# Substitutions in a minibinder designed against MJ0038

Target, the uncharacterized protein MJ0038 of Methanocaldococcus jannaschii: MVRGQYKKGNDERMRFPKKNKPQKFENYAWVLDYLPYGYPDKPDEPIVQGLGEYQFLLMEMIPKPNVDIELGERVYIGKGKRDKIDHVRRMIKYEQLTPTAKSELLYVVMEAVKIQEDRFVRFFNECPPITTRLHTLELLPEIKKKYMWKIIEEREAKKFESFKDFEERIGKNPVRIIAKRIEKELSDDKKDKYYLFVKWKKGIILNEDNMTFYLKE

Starting binder, 67 residues: METLSDVIKEIIKEKGIPPDDSELYIYQRIQEYFEQVAEGGTVTISRKELAELVQKFYEEYLEEKNQ

Predicted starting complex, target first:
Amino acid sequence: MVRGQYKKGNDERMRFPKKNKPQKFENYAWVLDYLPYGYPDKPDEPIVQGLGEYQFLLMEMIPKPNVDIELGERVYIGKGKRDKIDHVRRMIKYEQLTPTAKSELLYVVMEAVKIQEDRFVRFFNECPPITTRLHTLELLPEIKKKYMWKIIEEREAKKFESFKDFEERIGKNPVRIIAKRIEKELSDDKKDKYYLFVKWKKGIILNEDNMTFYLKE
Amino acid sequence: METLSDVIKEIIKEKGIPPDDSELYIYQRIQEYFEQVAEGGTVTISRKELAELVQKFYEEYLEEKNQ
Repeated sequence: MVRGQYKKGNDERMRFPKKNKPQKFENYAWVLDYLPYGYPDKPDEPIVQGLGEYQFLLMEMIPKPNVDIELGERVYIGKGKRDKIDHVRRMIKYEQLTPTAKSELLYVVMEAVKIQEDRFVRFFNECPPITTRLHTLELLPEIKKKYMWKIIEEREAKKFESFKDFEERIGKNPVRIIAKRIEKELSDDKKDKYYLFVKWKKGIILNEDNMTFYLKE
Repeated sequence: METLSDVIKEIIKEKGIPPDDSELYIYQRIQEYFEQVAEGGTVTISRKELAELVQKFYEEYLEEKNQ
């Protein structure tokens, strides 16, 4: 089979070599709400509102027919065969979540954080200062200068090995701290200056020729 | 102020791309691209350039779906 071809010409020369990183696509989502009869304005189409496990993207998904969907359930949305989700229909905003989905959000984020322990322990061990007067840790709920320094001093003495290790040495629940920050970033609708976990949410659009988007630190 | 996802959704609609897995795929590929090219934690881009990325990654999505 002959595929269509394209030529990049000299303009696409490899002056910017692509690094081989594992792709961190949303392969799993967590169910925030299930509407078997659809939204009030579309009552015949079943829908699922969900949270992407890795990037915390909010999504509207179409379930397969005749499947049981439970709130808080983890579902596969990656490539290949799926048992419960037919397709992801679109990304959605926090304001489009049902009241049920909003009430489930913190619990679901905590479950997603729990199963990604290495990722978030690494965050605590490695997160950098943002400015000379502001540290990434200070953006976390309940973490002011006192606890920021305690975390920095403890991680310099010995890297945190687990969520349990962090909680024993610091005296705060790391899963809840991370999850509350993620919930805030999802619900805050562009009010934060910095985004740690919900990337590329903030942008300034001056005109069609000049749009600036910010990587969350 | 609009989000990156807002602008991408507008472009997807303008291009007639159907509401399916491709939207999530396109968004995530653009995020990866932005992480690679960001300067000082930011990316400045025209809407025309962003539309070209949307088209490129949609074509990539279709190619991978047919494998």

The binder's second helix lies across target Leu57, Met59, Val88 and Met91, a hydrophobic patch bordered by basic residues. Its single strand pairs with the target strand carrying Met211 and Phe213, and its first helix sits against target Lys93 and Trp200. All structures and binding effects described here are computed, and none is an experimental measurement.

Each mutant is built on and compared with the template, the best design up to that point. Substitutions are always in the binder and carry forward only when a mutant becomes the template.

## Tyrosine in place of Thr3 and Glu23, glutamate in place of Ile45

This mutant is far less likely to bind, by the model. Tyr23 loses the hydrogen bond from Glu23 to the backbone of target Met91. Glu45 keeps the strand pairing but trades packing against target Phe213 for a salt bridge with target Arg15. Tyr3 gains contacts, and the binder shifts. Placing a charge beside the hydrophobic target strand may be part of the cost.

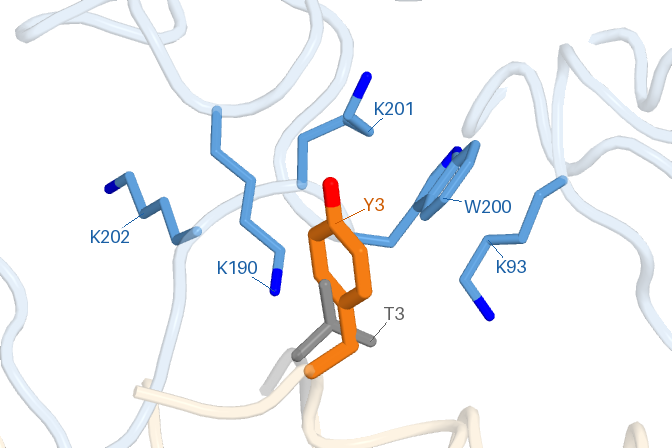
Tyrosine (orange) in place of Thr3 (gray), with target Lys93, Lys190 and Lys201 (blue). Each close-up shows one of several predicted models, with close polar atoms joined by dashes; the text goes by what most predictions agree on, which may be fewer bonds.

## Tyrosine in place of Asp6, tryptophan in place of Asp20

The pair is predicted to impair binding. Asp6, in the first helix, forms a salt bridge with target Lys93, which the uncharged tyrosine only grazes. Trp20 settles against target His87, but the binder moves and Thr44 loses its hydrogen bond to target Thr212. The added packing apparently does not repay these losses.

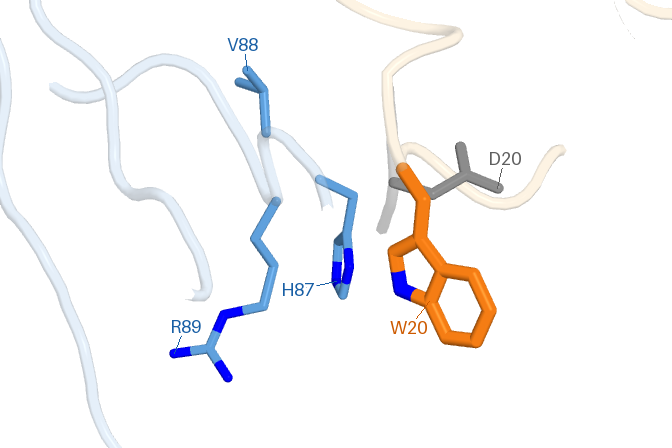
Tryptophan in place of Asp20, with target His87, Val88 and Arg89.

## Glutamate in place of Thr3, tyrosine in place of Asp6, phenylalanine in place of Leu50, asparagine in place of Glu63

These substitutions are expected to hurt. Glu3 gains salt bridges with target Lys191 and Lys201, and Phe50 reaches target Phe213, while position 63 stays off the interface. Tyr6 again gives up the bridge to target Lys93, a plausible cost that neither mutant isolates.

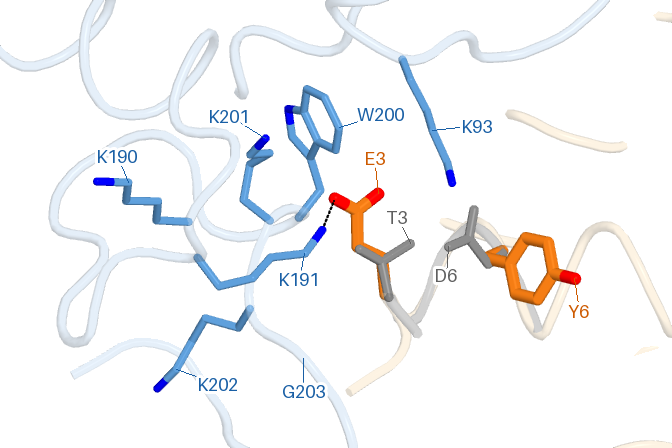
Glutamate in place of Thr3 and tyrosine in place of Asp6, with target Lys93, Lys191 and Lys201.

## Aspartate in place of Glu2, arginine in place of Lys9, glutamate in place of Gln36, isoleucine in place of Val43

Predicted binding is essentially unchanged, and the template stays. Arg9 and Ile43 preserve the hydrogen bonds to the backbones of target Met91 and Phe213. In a shifted pose, Glu36 forms a salt bridge with target Lys19 while Gln31 loses its bond to target Gln55, so gains and losses may cancel.

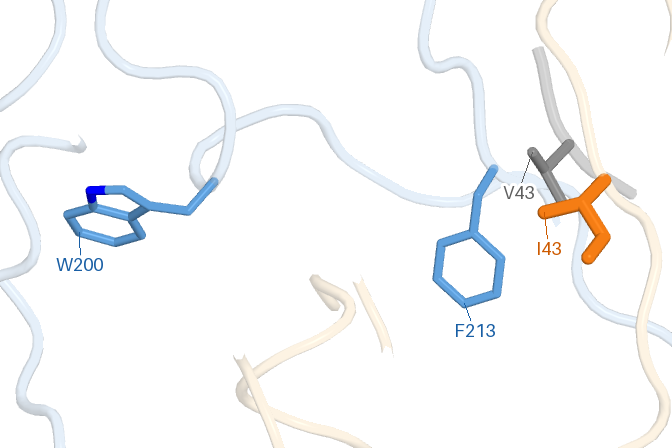
Isoleucine in place of Val43, with target Trp200 and Phe213.

## Tryptophan in place of Glu2, tyrosine in place of Asp6, alanine in place of Gln28, phenylalanine in place of Gly41

By the model, binding becomes far less likely. The binder cannot be placed reliably, so only the old contacts offer clues. Alanine cannot reproduce the hydrogen bonds from Gln28 to target Glu26 and Gln55, and phenylalanine may crowd the loop where Gly41 pairs with target Leu215.

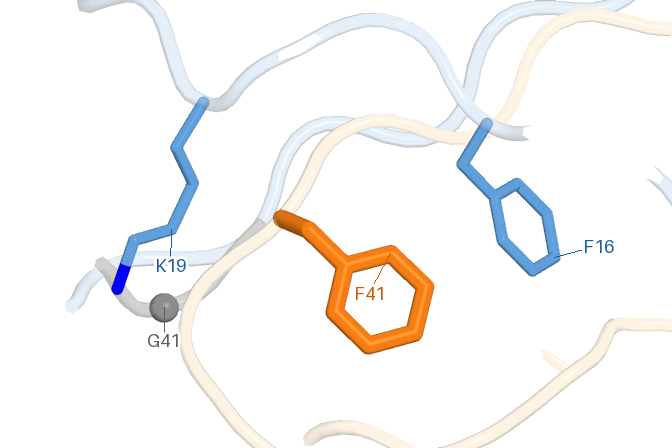
Phenylalanine in place of Gly41, with target Phe16 and Lys19 and the old binder overlaid on the new pose.

## Glutamate in place of Tyr25 and Gln36

This pair is predicted to improve binding, and the mutant becomes the template. Position 25, in the second helix, exchanges aromatic packing against target Phe25 for a salt bridge with target Lys79. Glu36 only brushes target Phe16 and Lys18. Acidic side chains plausibly suit this lysine-rich surface, although the binder also shifts, bringing Glu2 into backbone pairing with target Ile204.

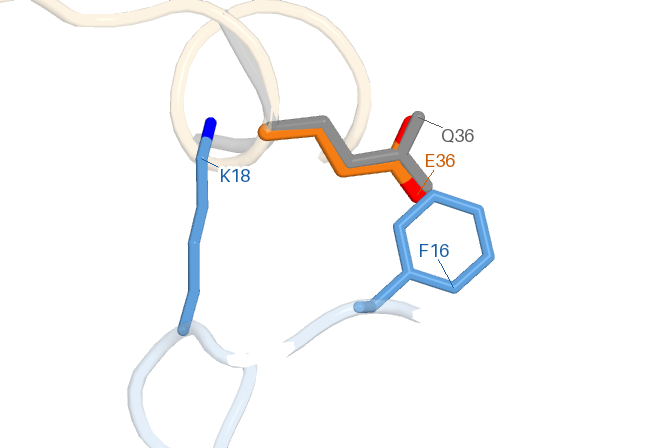
Glutamate in place of Gln36, with target Phe16 and Lys18 and the old binder overlaid on the new pose.

## Methionine in place of Asp20, valine in place of Glu23, isoleucine in place of Glu36, tryptophan in place of Ile45

The combination is expected to hurt severely, and no dependable pose emerges. It strips acidic groups from a binder facing a basic surface, including Glu23, which bonds to the backbone of target Met91. Tryptophan may also be too bulky where Ile45 meets target Phe213.

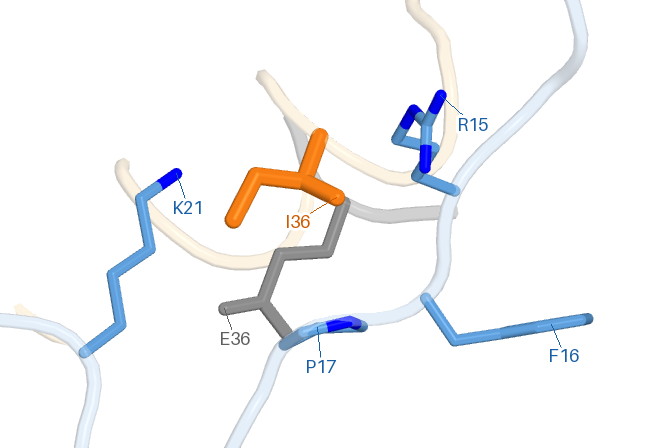
Isoleucine in place of Glu36, with target Arg15, Phe16 and Pro17 and the old binder overlaid on the new pose.

## Methionine in place of Glu2, tyrosine in place of Thr42

The model rates this mutant far less likely to bind. Local contacts do not explain why: Met2 keeps the backbone bond to target Ile204, and Tyr42 touches target Thr212 as well as Tyr214. Elsewhere, Glu23 loses its bond to target Met91, and Phe34 and Ala38 leave target Leu215.

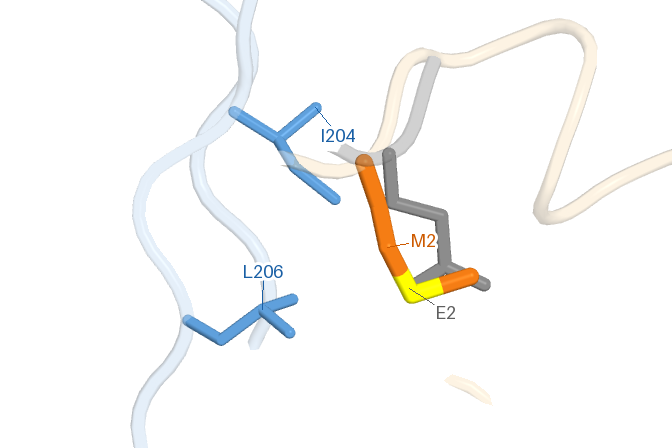
Methionine in place of Glu2, with target Ile204 and Leu206.

## Aspartate in place of Glu2, glutamate in place of Thr3 and Asp6

These substitutions are predicted to impair binding greatly. Asp2 retains the contacts with target Ile204, but Glu3 loosens the packing against target Lys201. Glu6 rests against target Lys93 without the salt bridge that aspartate makes, suggesting that side-chain length matters here as well as charge.

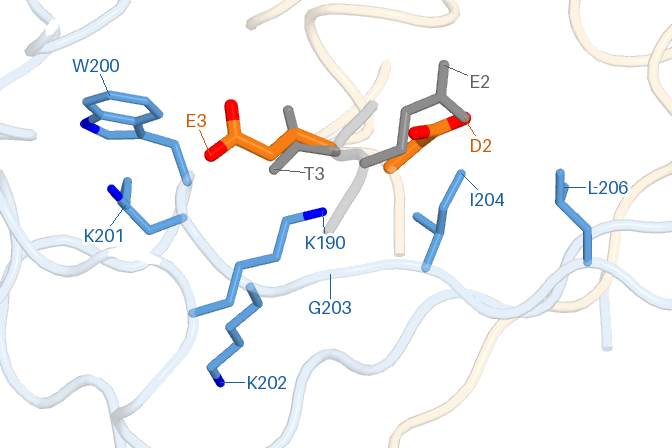
Glutamate in place of Thr3 and aspartate in place of Glu2, with target Lys201 and Ile204.

## Valine in place of Lys9, glutamine in place of Glu23, arginine in place of Leu24

Binding is far less likely, by the model. Positions 9 and 23 both lose hydrogen bonds to the backbone of target Met91. Arg24 finds new backbone partners in target Glu26 and Ile77, but gives up leucine's packing against target Met59 and brings a probably repulsive charge near target Arg82.

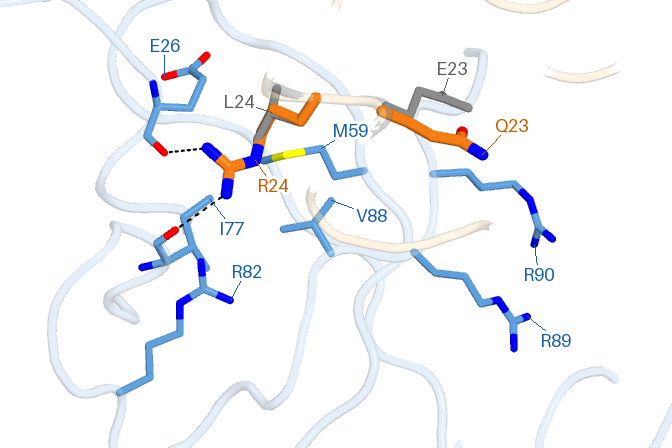
Arginine in place of Leu24 and glutamine in place of Glu23, with target Met59, Arg82 and Arg90.

## Serine in place of Glu35, histidine in place of Val43, leucine in place of Ile45

This set is expected to hurt. Ser35, like the glutamate, has little contact. His43 and Leu45 maintain the strand pairing and reach target Gly4 and Met14, respectively. The preceding loop, however, releases target Leu215 at Ala38 and Gly41, which may outweigh those additions.

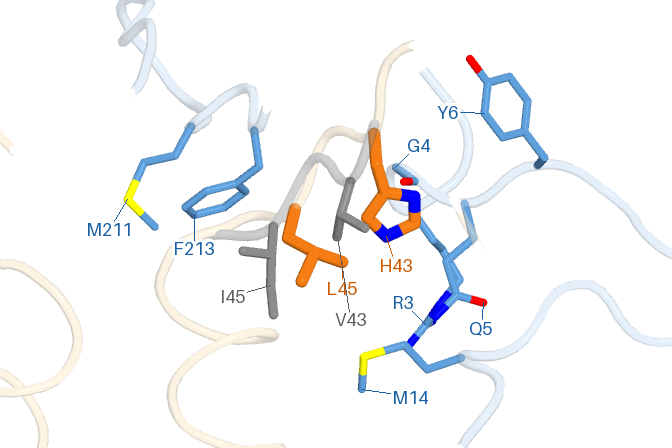
Leucine in place of Ile45 and histidine in place of Val43, with target Gly4, Met14, Met211 and Phe213.

## Aspartate in place of Thr3 and Pro19, tryptophan in place of Gln28 and Ala38

The model predicts a large impairment of binding and leaves the binder's placement uncertain. In the template, Thr3 touches target Lys201, Pro19 touches target Arg89, Gln28 bonds to the backbone of target Glu26, and Ala38 fits against target Leu215. The last two sites may lack room for tryptophan.

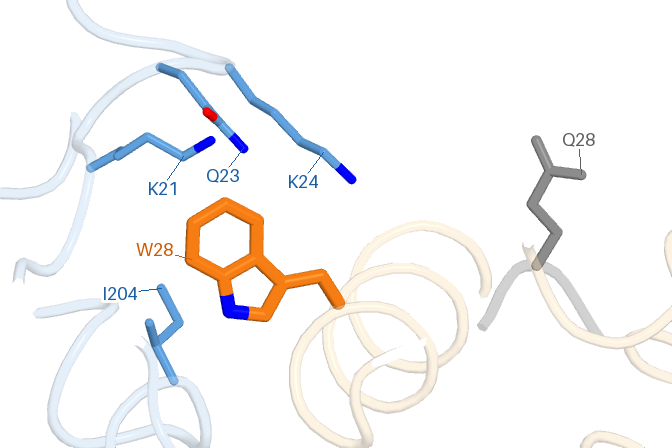
Tryptophan in place of Gln28, with target Lys21, Gln23 and Lys24 and the old binder overlaid on the new pose.

## Phenylalanine in place of Tyr27, glutamine in place of Glu32, threonine in place of Val37

These second-helix substitutions are expected to help, and all enter the template. Phe27 keeps tyrosine's packing against target Leu57, Met91 and Trp200, Gln32 eases away from target Phe25, and position 37 makes no lasting contact. The contacts show no obvious gain, though removing a hydroxyl from hydrophobic surroundings could lower the cost of burial.

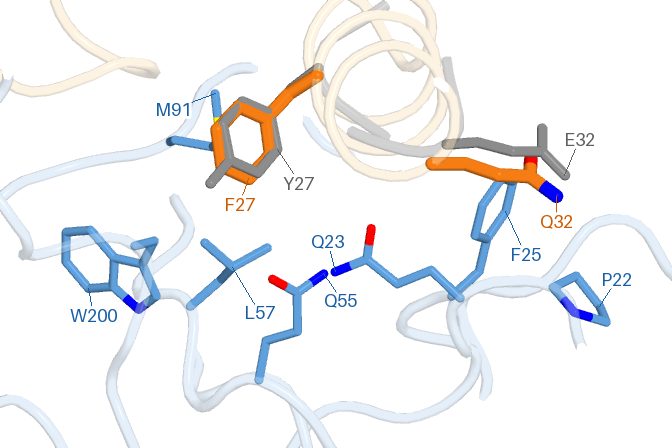
Phenylalanine in place of Tyr27 and glutamine in place of Glu32, with target Phe25, Leu57, Met91 and Trp200.

## Methionine in place of Glu2, tyrosine in place of Thr42 and Lys56, glutamine in place of Glu60

This mutant is slightly more likely to bind, by the model, and becomes the template. Lys56, in the third helix, has no stable partner, whereas Tyr56 lies against target Phe16 and Pro17 and bonds to the latter's backbone. Gln60 grazes target Lys19. Met2 and Tyr42 make the same contacts as when they fared poorly as a pair, so Tyr56 or the changed template may compensate for them.

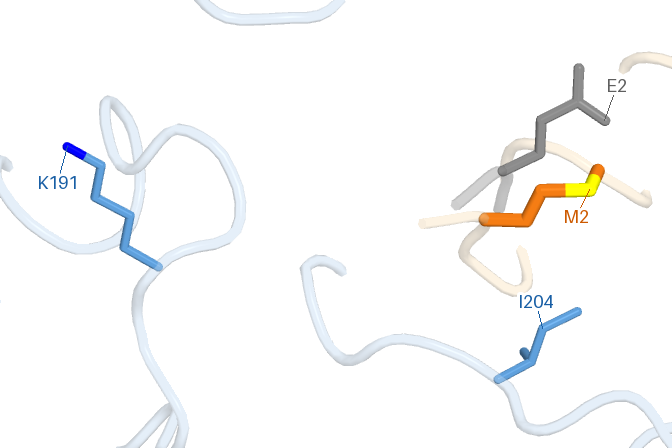
Methionine in place of Glu2, with target Lys191 and Ile204.

## Tryptophan in place of Asp20, aspartate in place of Arg29, tyrosine in place of Gln60

The set is predicted to impair binding. Trp20 gains packing against target His87 and Arg89, Tyr60 engages target Lys18, and Asp29 forms a salt bridge with target Lys21. Arginine's contacts with target Lys19, Asn20 and Phe25 disappear, as does the bridge from Glu25 to target Lys79. These losses may exceed the benefit of removing a positive charge from among lysines.

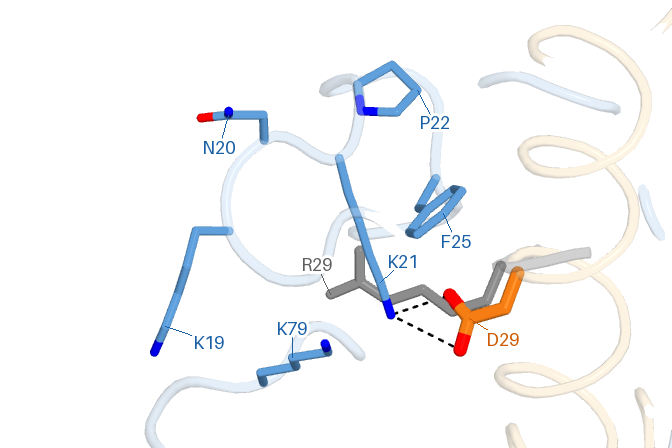
Aspartate in place of Arg29, with target Lys19, Asn20, Lys21 and Lys79.

## Glutamate in place of Leu4, glutamine in place of Asp21, methionine in place of Phe27, tyrosine in place of Gln31

Together these are expected to hurt greatly, and the modelled pose is unreliable. Each alters an established contact: Leu4 with target Phe213, Asp21 with target Arg82 and Val88, Phe27 with the hydrophobic patch, and Gln31 with target Gln55. Charging position 4 and neutralizing position 21 are both plausible causes.

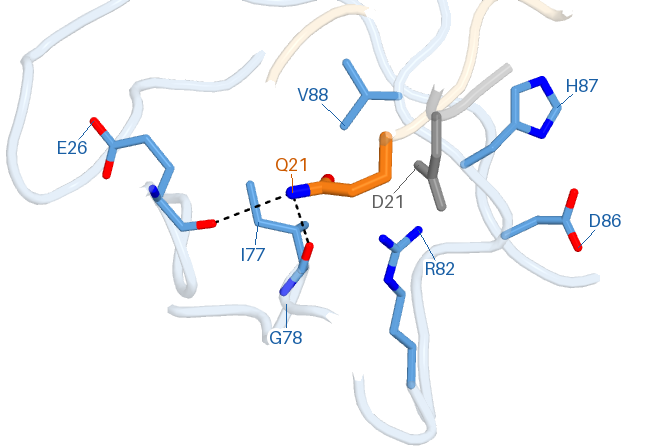
Glutamine in place of Asp21, with target Arg82, His87 and Val88.

## Glutamate in place of Asp20, tyrosine in place of Glu25, alanine in place of Arg29, phenylalanine in place of Tyr56

By the model, this mutant is less likely to bind. Glu20 meets target His87, and Tyr25 returns to target Phe25 at the expense of the bridge to target Lys79. Ala29 sheds nearly all of arginine's contacts, and Phe56, lacking a hydroxyl, no longer bonds to target Pro17. The losses probably accumulate.

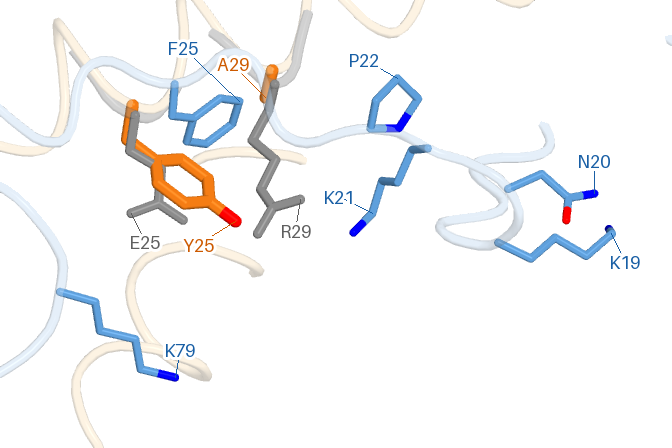
Alanine in place of Arg29 and tyrosine in place of Glu25, with target Lys19, Phe25 and Lys79.

## Alanine in place of Pro19, tyrosine in place of Glu25, phenylalanine in place of Tyr56, glutamate in place of Gln60

Little change in binding is predicted, so the template is retained. Ala19 stays peripheral, and Tyr25 and Phe56 again forfeit the bonds to target Lys79 and Pro17. Here, however, Glu60 rests against target Lys19, and Arg29 bonds to the backbones of target Pro17 and Lys18, which may compensate.

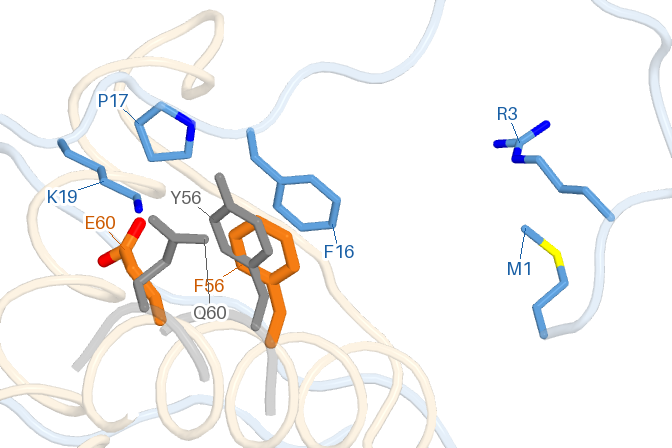
Phenylalanine in place of Tyr56 and glutamate in place of Gln60, with target Phe16, Pro17 and Lys19.

## Tyrosine in place of Glu25 and Phe27, glutamine in place of Glu36, lysine in place of Tyr56

These returns to starting residues are expected to hurt slightly. Tyr25 has no steady partner, and Tyr27 lacks the contact with target Trp200. Gln36 trades a hydrogen bond to target Asn20 for packing against target Pro17, while Lys56 touches only target Phe16. The small effect suggests that these positions tune an interface held together elsewhere.

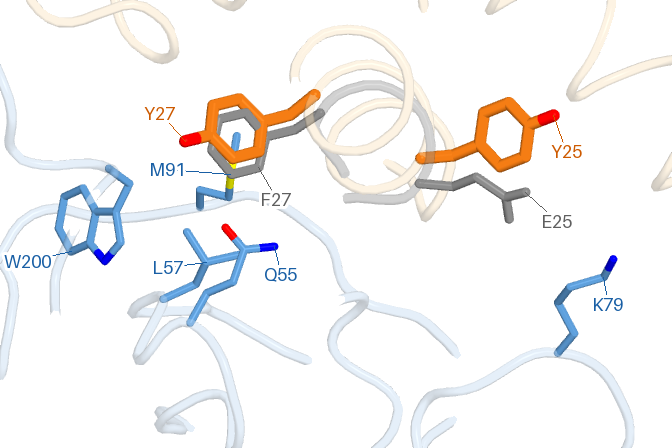
Tyrosine in place of Phe27 and Glu25, with target Leu57, Lys79, Met91 and Trp200.

## The final design and the target's preferences

Highest-ranked sequence: MMTLSDVIKEIIKEKGIPPDDSELEIFQRIQQYFEETAEGGYVTISRKELAELVQYFYEQYLEEKNQ

This design differs from the start at Met2, Glu25, Phe27, Gln32, Glu36, Thr37, Tyr42, Tyr56 and Gln60. It is far more likely to bind, by the model, and its interface is predicted with confidence.

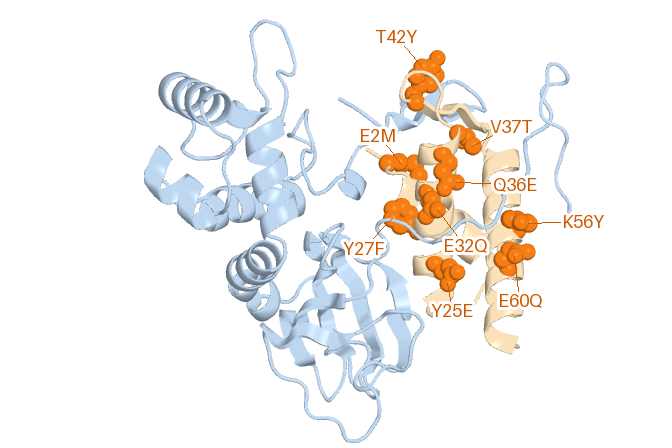
The final complex, with the target pale blue, the binder pale orange and side chains that differ from the start as orange spheres.

Because substitutions come in groups, preferences at single positions are inferences. The predictions favor hydrophobic side chains at binder positions 24 and 27, covering target Leu57, Met59, Val88, Met91 and Trp200. They also favor a strand paired with target Met211 and Phe213, carrying compact nonpolar residues at positions 43 and 45, with Leu4 nearby and small residues at 38 and 41.

Around this core, the favored designs keep precisely placed polar groups: Asp6 at target Lys93, Asp21 at target Arg82, Glu23 at the backbone of target Met91, and Gln28 at target Glu26 and Gln55. Glutamate at position 25 and tyrosine at 56 appear useful but replaceable. The predictions disfavor combinations that put charge at positions 4, 24 or 45, remove the anchoring acids, or add bulky aromatics at the expense of existing hydrogen bonds and salt bridges.